# Tuning a nanobody against L-rhamnose mutarotase

L-rhamnose mutarotase is an enzyme that interconverts the α and β forms of the sugar L-rhamnose. The version targeted here came from the bacterial phylum Pseudomonadota. The site combined a helix and the loop leading into it, some neighboring strands, and another loop nearer the C-terminus.

The target sequence: MPRRYYALDLRDDDAAIAEYERLHQPGNVWPEIAATIHASGIEEMEIFRTGNRLVMVVQVPDDYDVPIKRQVDDPMTHAWEALMDRYQQRLPWAETGQKWVPMARIFSLAETLSAGLSGKKT

The starting binder, a 118-residue nanobody: QVQLVEYGGGSVQAGGYLRLSCVASGSLSDFDFTGWYRQAPGKERELVASISSSGSTWYADSVKGRFTISRDNAKNTVYLQMNSLKPEDTAVYYCAALGYYPDSYDYWGQGTQVTVSS

Predicted complex (target, then binder):
Amino acid sequence: MPRRYYALDLRDDDAAIAEYERLHQPGNVWPEIAATIHASGIEEMEIFRTGNRLVMVVQVPDDYDVPIKRQVDDPMTHAWEALMDRYQQRLPWAETGQKWVPMARIFSLAETLSAGLSGKKT
Amino acid sequence: QVQLVEYGGGSVQAGGYLRLSCVASGSLSDFDFTGWYRQAPGKERELVASISSSGSTWYADSVKGRFTISRDNAKNTVYLQMNSLKPEDTAVYYCAALGYYPDSYDYWGQGTQVTVSS
């Protein structure tokens, strides 16, 4: 199952960071949001934080379209995104309008080992 | 790239009405939501009304029953009809076009001032 990785910042403010984390705990995330993510065909979504930097990991089926796109018709989703906007901060290199910035993989141990095995003569 | 431009702001007395419009330079059908936000001085920006690509609407409790959002896809325009205006509605109003998915882009207008005097 392919994974996609994205980066975003939070405002560098301890209260903002703490509230963002609280809102994403089980029981605090609005049920409509989790249901919408699941209905879009996303198999798993996790968000990790260090300092004010976030990394989101999204797992999708092999034949999932790129970019990730679907019609979202639940207006609670828009209200949630508006709430998240209070805490989020664009990365300096984000394009105009871009929020979550895709991350490129620069190293894979498995690919390195396979390339070494393929290169062996003896 | 989409540009959004707001029209229709101005000054009115309490109990009056205004109609805002937001004209997009590109297709609004590429976004999950188009909506109106407002920001009063010293306050956080808040979502006022939203309309989805299928036409489903949402309103903040503070404006429900007084404001109506609508969309004209042929004109790439979103409207906010504001009735029974109160001084508390005074703010800069922004149009926004948003997507929900991780690879989506969000675009914002420059804002239009609405002033409601008592």

Residues are numbered sequentially along each chain, not by an antibody scheme. Every structure and effect on binding below was computed rather than measured. Each variant was made from, and compared with, the best design so far, called the baseline.

## CDR2 and the edge of CDR1

Let's talk about Ser53→Asn. It left predicted binding about the same. Serine and asparagine both merely grazed the target's Gln71, so the larger polar group found no new partner. Elsewhere, binder Glu44 met target Arg86, while binder Asp32 stopped packing against target Val72. The baseline stayed.

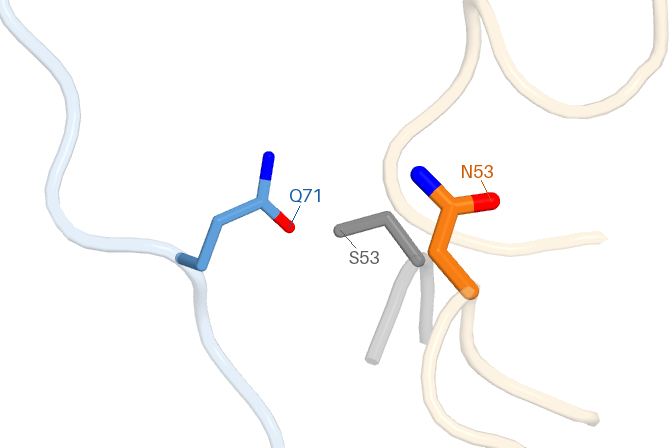
Ser53→Asn beside target Gln71, with the old side chain gray, the new one orange and target residues blue. Here and below, any dashes link polar atoms that lie close in one sampled model; the discussion ignores those that don't recur across predictions.

For Ser50→Ala, the computed verdict was an equivalent binder, and the baseline held. Serine had both hydrogen-bonded to and packed against the target's His78. Alanine kept only the packing, which suggested that the hydroxyl was dispensable.

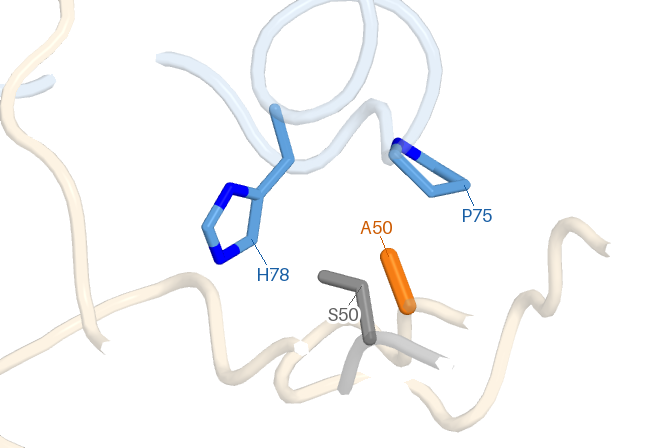
Ser50→Ala with target Pro75 and His78.

Asp30→Gly with Trp58→Tyr had no appreciable effect on modelled binding and was not kept. Asp30 had only brushed the target's Lys69, and glycine made no lasting contact. The smaller ring at 58 still rested on target Ala79 but let go of Pro75. Binder Tyr100 gained a hydrogen bond to the target's His78 backbone, while binder Phe33 lost touch with target Val72.

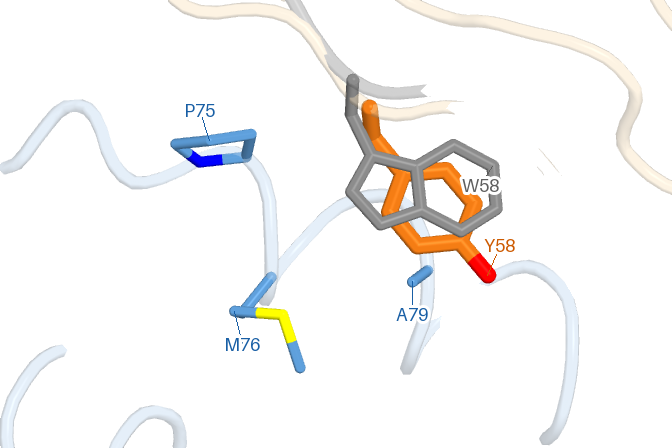
Trp58→Tyr with target Pro75, Met76 and Ala79.

The thing to know about Asp30→Glu with Ser50→Gln is that the pair greatly weakened the predicted interaction. It was dropped, and no reliable complex emerged to inspect. Since position 30 was peripheral and Ser50 sat directly against the target's His78, crowding by glutamine was a plausible cause, though it was never tested alone.

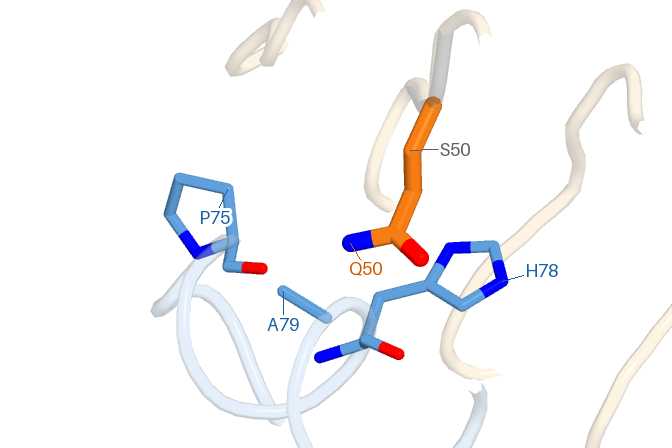
Ser50→Gln laid onto the earlier design's pose, with target Pro75, His78 and Ala79.

## CDR3 against the target's strands and loops

Next came Tyr105→Trp, which hurt predicted binding and was discarded. Tyrosine had hydrogen-bonded to the target's Glu95 while lying against Gly97 and Gln98. The variant's placement was uncertain, but tryptophan lacks the hydroxyl and has a wider ring, so it may have suited that loop less well.

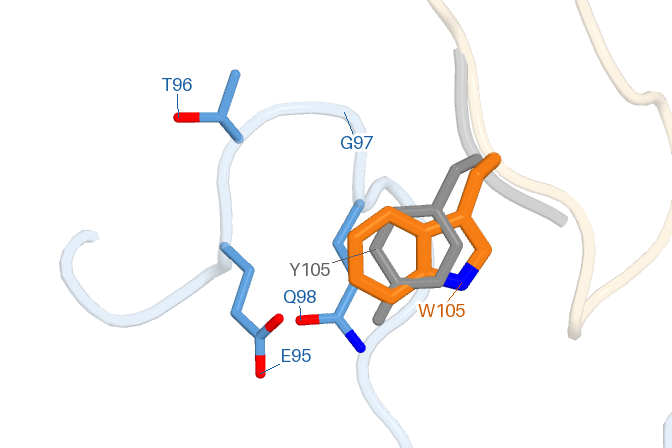
Tyr105→Trp with target Glu95, Thr96, Gly97 and Gln98.

The verdict on Asp30→Trp with Ser104→Leu was a badly impaired binder in the model, so the baseline stood. Both original residues had made only glancing contact, Asp30 with target Lys69 and Ser104 with target Gly97 and Lys99. Either bulky replacement might have disturbed its loop, but without a trustworthy structure the cause remained open.

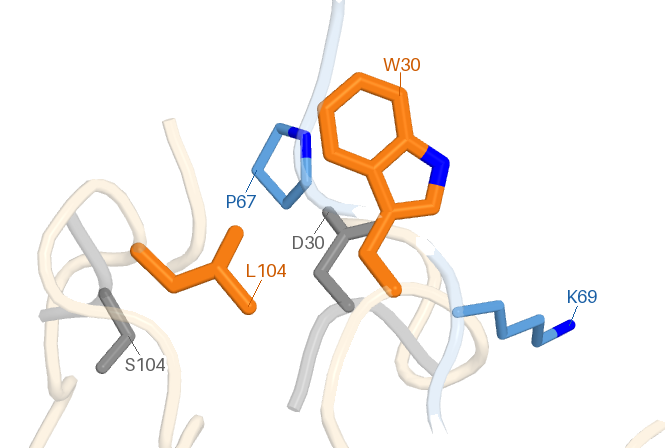
Ser104→Leu and Asp30→Trp with target Pro67 and Lys69.

Asp103→Thr was strongly unfavorable for predicted binding and was rejected. Aspartate had hydrogen-bonded to the target's Tyr6 and the backbone of Ile68, and packed against Tyr6 and Pro67. The variant could not be placed with confidence. Perhaps the short, branched threonine gave up those polar contacts without offering enough in exchange.

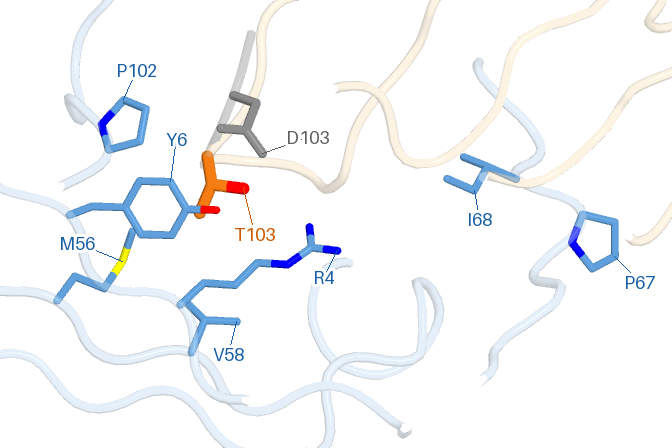
Asp103→Thr with target residues including Tyr6, Met56, Val58, Pro67 and Ile68.

Asp103→Phe with Tyr105→Lys sharply weakened the computed interaction and was also set aside. The pair removed both the carboxylate that bonded to target Tyr6 and the ring that lay along target Gly97 and Gln98. No dependable complex resulted, and the loss could not be assigned to either mutation.

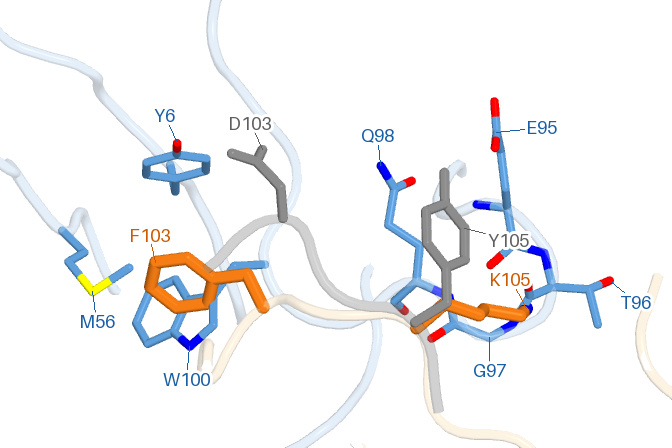
Asp103→Phe and Tyr105→Lys laid onto the earlier design's pose, with target Tyr6, Met56, Glu95 through Gln98, and Trp100.

## Around the target's Asp73 and Pro75

Consider Ser54→Arg with Trp58→Met. Predicted binding hardly changed, and neither did the baseline. Arginine replaced serine's hydrogen bond to the target's Asp73 with simple packing, forming no salt bridge despite the opposite charges. Methionine covered target Pro75 and Ala79 as tryptophan had, suggesting that this nonpolar patch did not require an aromatic ring.

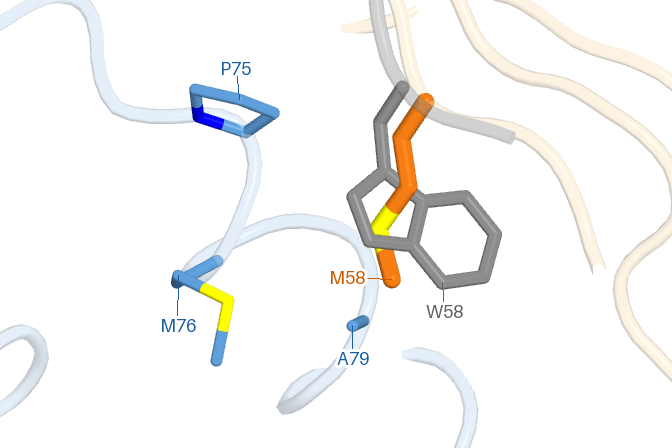
Trp58→Met with target Pro75, Met76 and Ala79.

Ser54→Thr earned a computed verdict of equivalent and was not carried forward. Threonine leaned on the target's Asp73 without keeping the hydrogen bond, while binder Asp32 picked up a salt bridge to target Lys69. The bond from position 54 again appeared expendable.

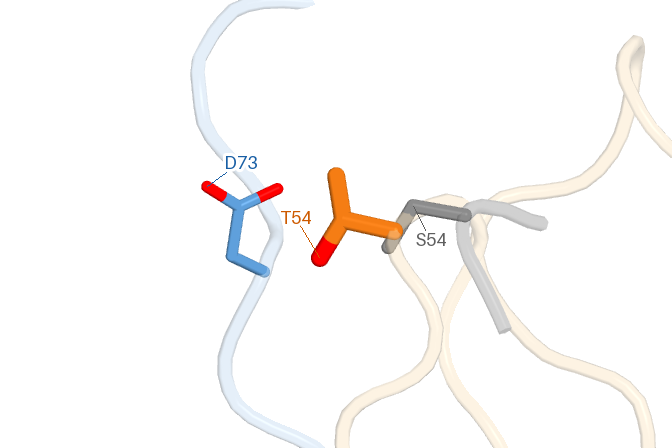
Ser54→Thr beside target Asp73.

Ser53→Gly had essentially no effect on expected binding, leaving the baseline in place. Removing the side chain ended a faint contact with the target's Gln71, which had apparently contributed little.

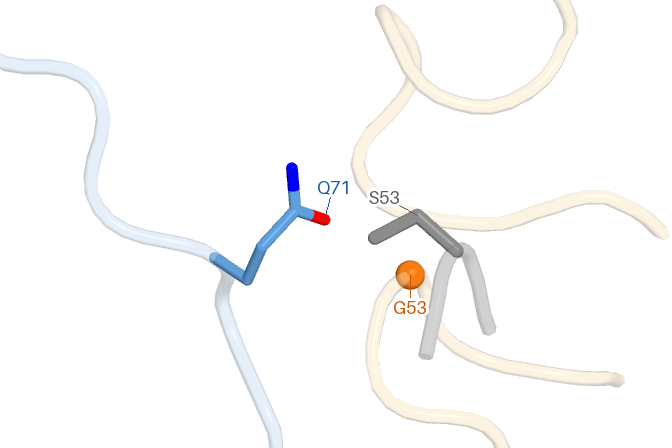
Ser53→Gly beside target Gln71.

The thing to know about Phe33→Asp with Tyr101→Gln is that the pair left the predicted interaction about level, so it was not adopted. Phe33 had spread across the target's Val72, Asp74, Pro75, Thr77 and His78. Aspartate kept the His78 packing and added a backbone hydrogen bond there, but sat near the like-charged target Asp73.

Position 101 moved from target Ile68 and Lys69 to Tyr64. Binder Pro102 reached target Ile42, and binder Ser50 lost its hydrogen bond. The gains may have offset the losses, though the contacts did not clearly explain such tolerance.

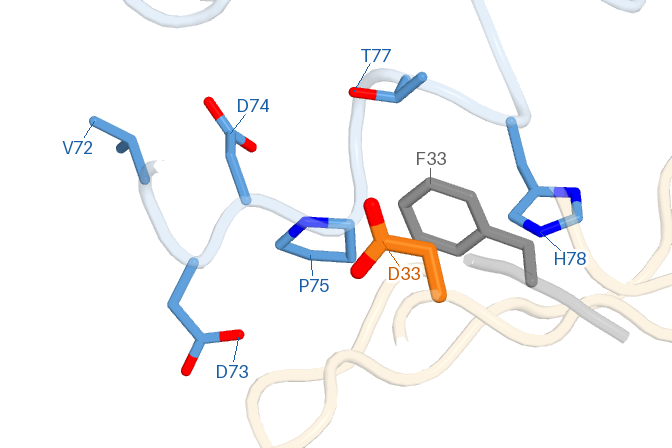
Phe33→Asp with target Val72 through His78.

## The CDR3 tip and the CDR2 turn

Let's turn to Pro102→Arg with Ser104→Lys. This pair severely hurt predicted binding and was dropped. Proline had nestled against the target's Tyr6, Met56 and Ile68, a largely nonpolar setting that would be expected to suit a charge poorly. Lost loop rigidity or the long lysine could also have mattered, and there was no credible structure to separate these possibilities.

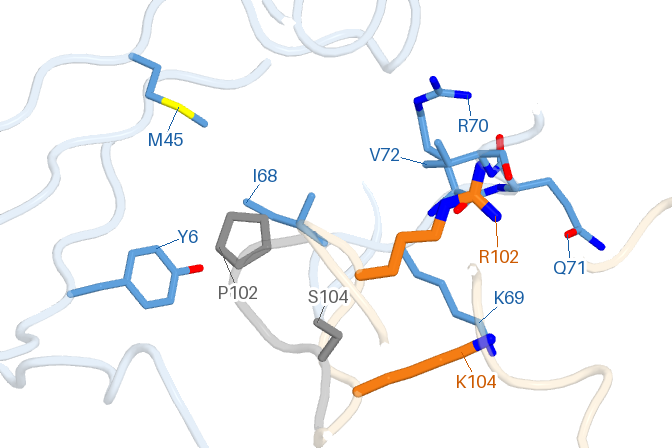
Pro102→Arg and Ser104→Lys laid onto the earlier design's pose, with target Tyr6, Met45 and Ile68 through Val72.

For Ser53→Arg, the computed verdict was an improved binder, and it became the baseline. Serine had skimmed the target's Gln71, and arginine skimmed both Gln71 and Asp73, while binder Tyr101 lost contact with target Lys69. These contacts did not explain the gain. A loose attraction to Asp73 was possible, and would fit the indifference to uncharged asparagine and glycine.

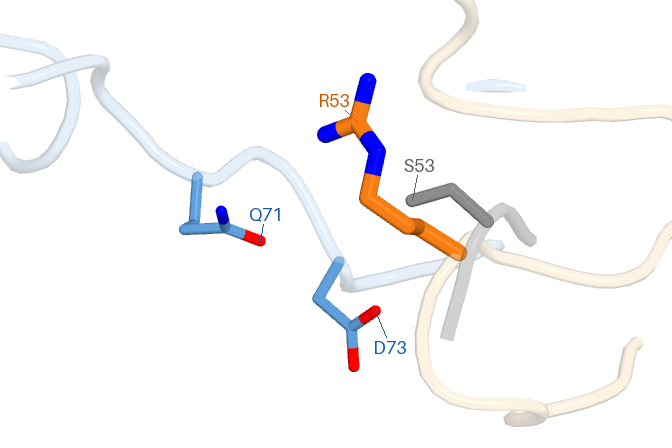
Ser53→Arg with target Gln71 and Asp73.

Ser104→Gly was favorable for modelled binding and joined Arg53 in the baseline. Both residues only grazed the target's Gly97, and the changes lay elsewhere. Binder Ser52 gained a hydrogen bond to the target's Asp73 backbone, binder Tyr101 reached target Glu81, and binder Arg45 lost its salt bridge to target Asp85. Glycine may have let CDR3 settle differently, a reading consistent with the poor showing of the pairs containing leucine or lysine here.

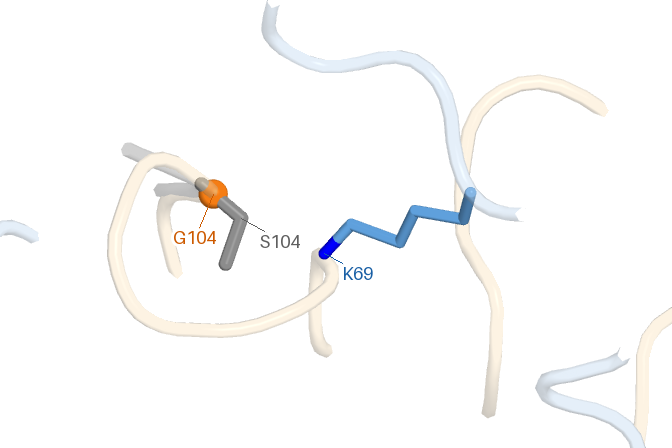
Ser104→Gly with target Lys69.

## The target's helix and neighboring strands

Phe33→Lys with Ser56→Glu weakened the predicted interaction and was not kept. Lysine retained the target's Thr77 and His78 but gave up phenylalanine's coverage of Val72 through Pro75. Ser56 had hydrogen-bonded to target Asp73 and touched Pro75, whereas glutamate only brushed Asp73.

Binder Asp32 also ended up near that aspartate, and binder Ser52 lost its bond to the target backbone. Lost packing and gathered negative charge could both have contributed.

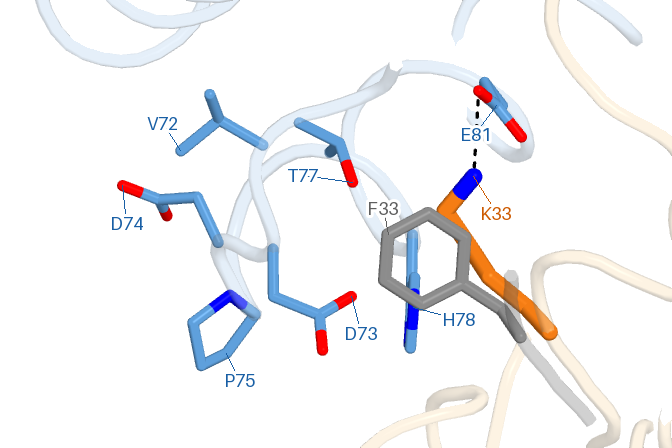
Phe33→Lys with target Val72 through His78 and Glu81.

Now take Gly99→Leu with Asp103→Trp. The pair helped predicted binding and became the new baseline. Binder position 99 had no persistent target contact before or after. Asp103 had touched target Tyr6 and Pro67, with a hydrogen bond to the former. Tryptophan instead packed among the target's Tyr6, Ile42, Met45, Met56, Val58 and Trp100, and formed a backbone-to-backbone hydrogen bond with that Trp100.

The loop shifted too: binder Pro102 left target Tyr6 and Met56, binder Tyr101 traded target Glu81 for a hydrogen bond to Ser40, and binder Leu98 and Tyr100 packed on Glu81. Filling a hydrophobic pocket was the likeliest source of the gain, though Leu99 may have shaped the loop. The earlier phenylalanine at 103 was no clean comparison, since that variant lacked both Tyr105 and Gly104.

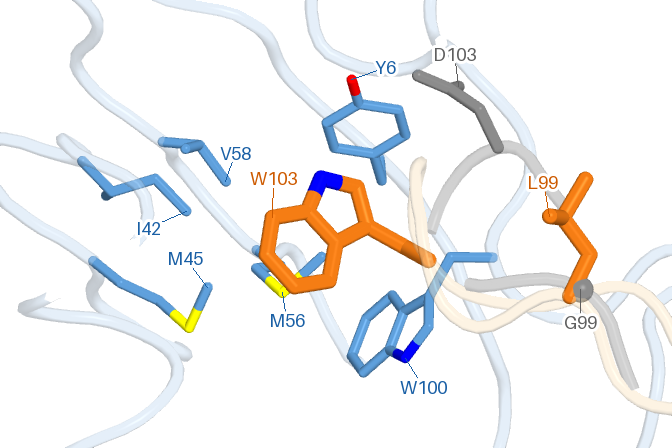
Asp103→Trp and Gly99→Leu, with the old binder laid onto the new pose beside target Tyr6, Ile42, Met45, Met56, Val58 and Trp100.

The computed verdict on Phe33→Arg was a much poorer binder, and the baseline stood. Phenylalanine had lain across the target's Val72 through Pro75, Thr77 and His78, while the arginine variant had no convincing placement. Taken with the lysine and aspartate pairs, this suggested that long, positive side chains fitted poorly, even though the ring was not always essential.

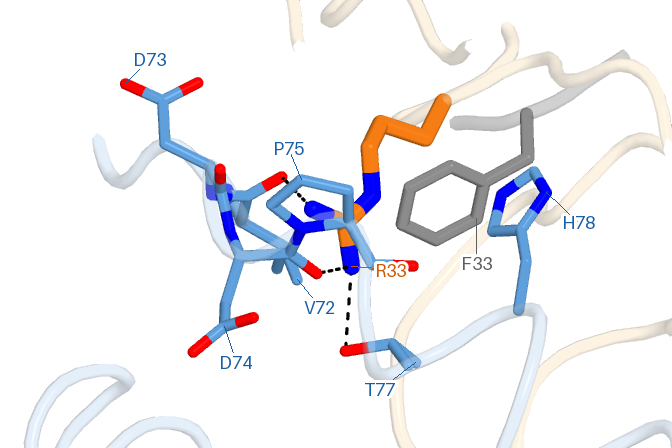
Phe33→Arg with target Val72 through His78.

## What this target wants

The best design carried Ser53→Arg, Gly99→Leu, Asp103→Trp and Ser104→Gly. It was predicted to bind far better than the starting nanobody, with a confidently modelled interface.

Its sequence: QVQLVEYGGGSVQAGGYLRLSCVASGSLSDFDFTGWYRQAPGKERELVASISRSGSTWYADSVKGRFTISRDNAKNTVYLQMNSLKPEDTAVYYCAALLYYPWGYDYWGQGTQVTVSS

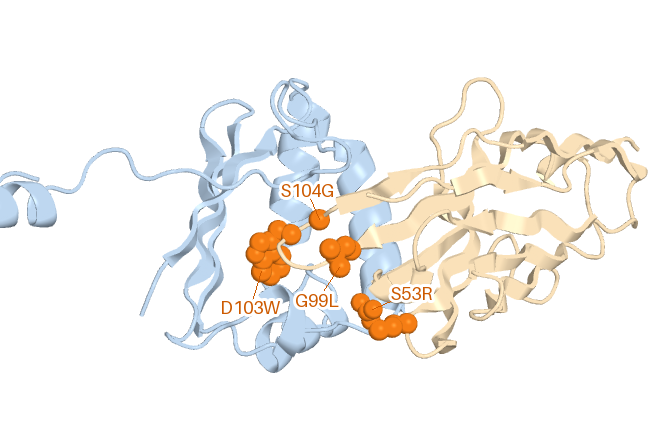
The whole final complex, with the target pale blue, the binder pale orange and the side chains that differ from the start as orange spheres.

The predictions favored a large hydrophobic side chain at binder position 103, specifically tryptophan alongside Leu99, reaching the target pocket around Tyr6, Met45, Met56 and Trp100. They favored glycine at 104, whose backbone bonded to target Lys99 in the final model, and tyrosine at 105, hydrogen-bonding to target Glu95 and Gln98. Binder Asp106 extended this contact through a salt bridge to target Arg90 and a backbone bond to Gly97.

The other main patch centered on the target's His78, surrounded by binder Phe33, Tyr37, Leu47, Ser50 and Leu98. There the predictions supported keeping phenylalanine at 33 and a small residue at 50. CDR2 was more forgiving: arginine was preferred at 53, position 54 accepted several polar residues, and 58 accepted tryptophan, tyrosine or methionine.

The clearest mutations to avoid, each predicted to weaken binding on its own, were arginine at 33, threonine at 103 and tryptophan at 105. Paired mutations also cautioned, less firmly, against lysine at 33 or 105, a long side chain at 50, an acid at 56, a charge at 102, and bulk at 104.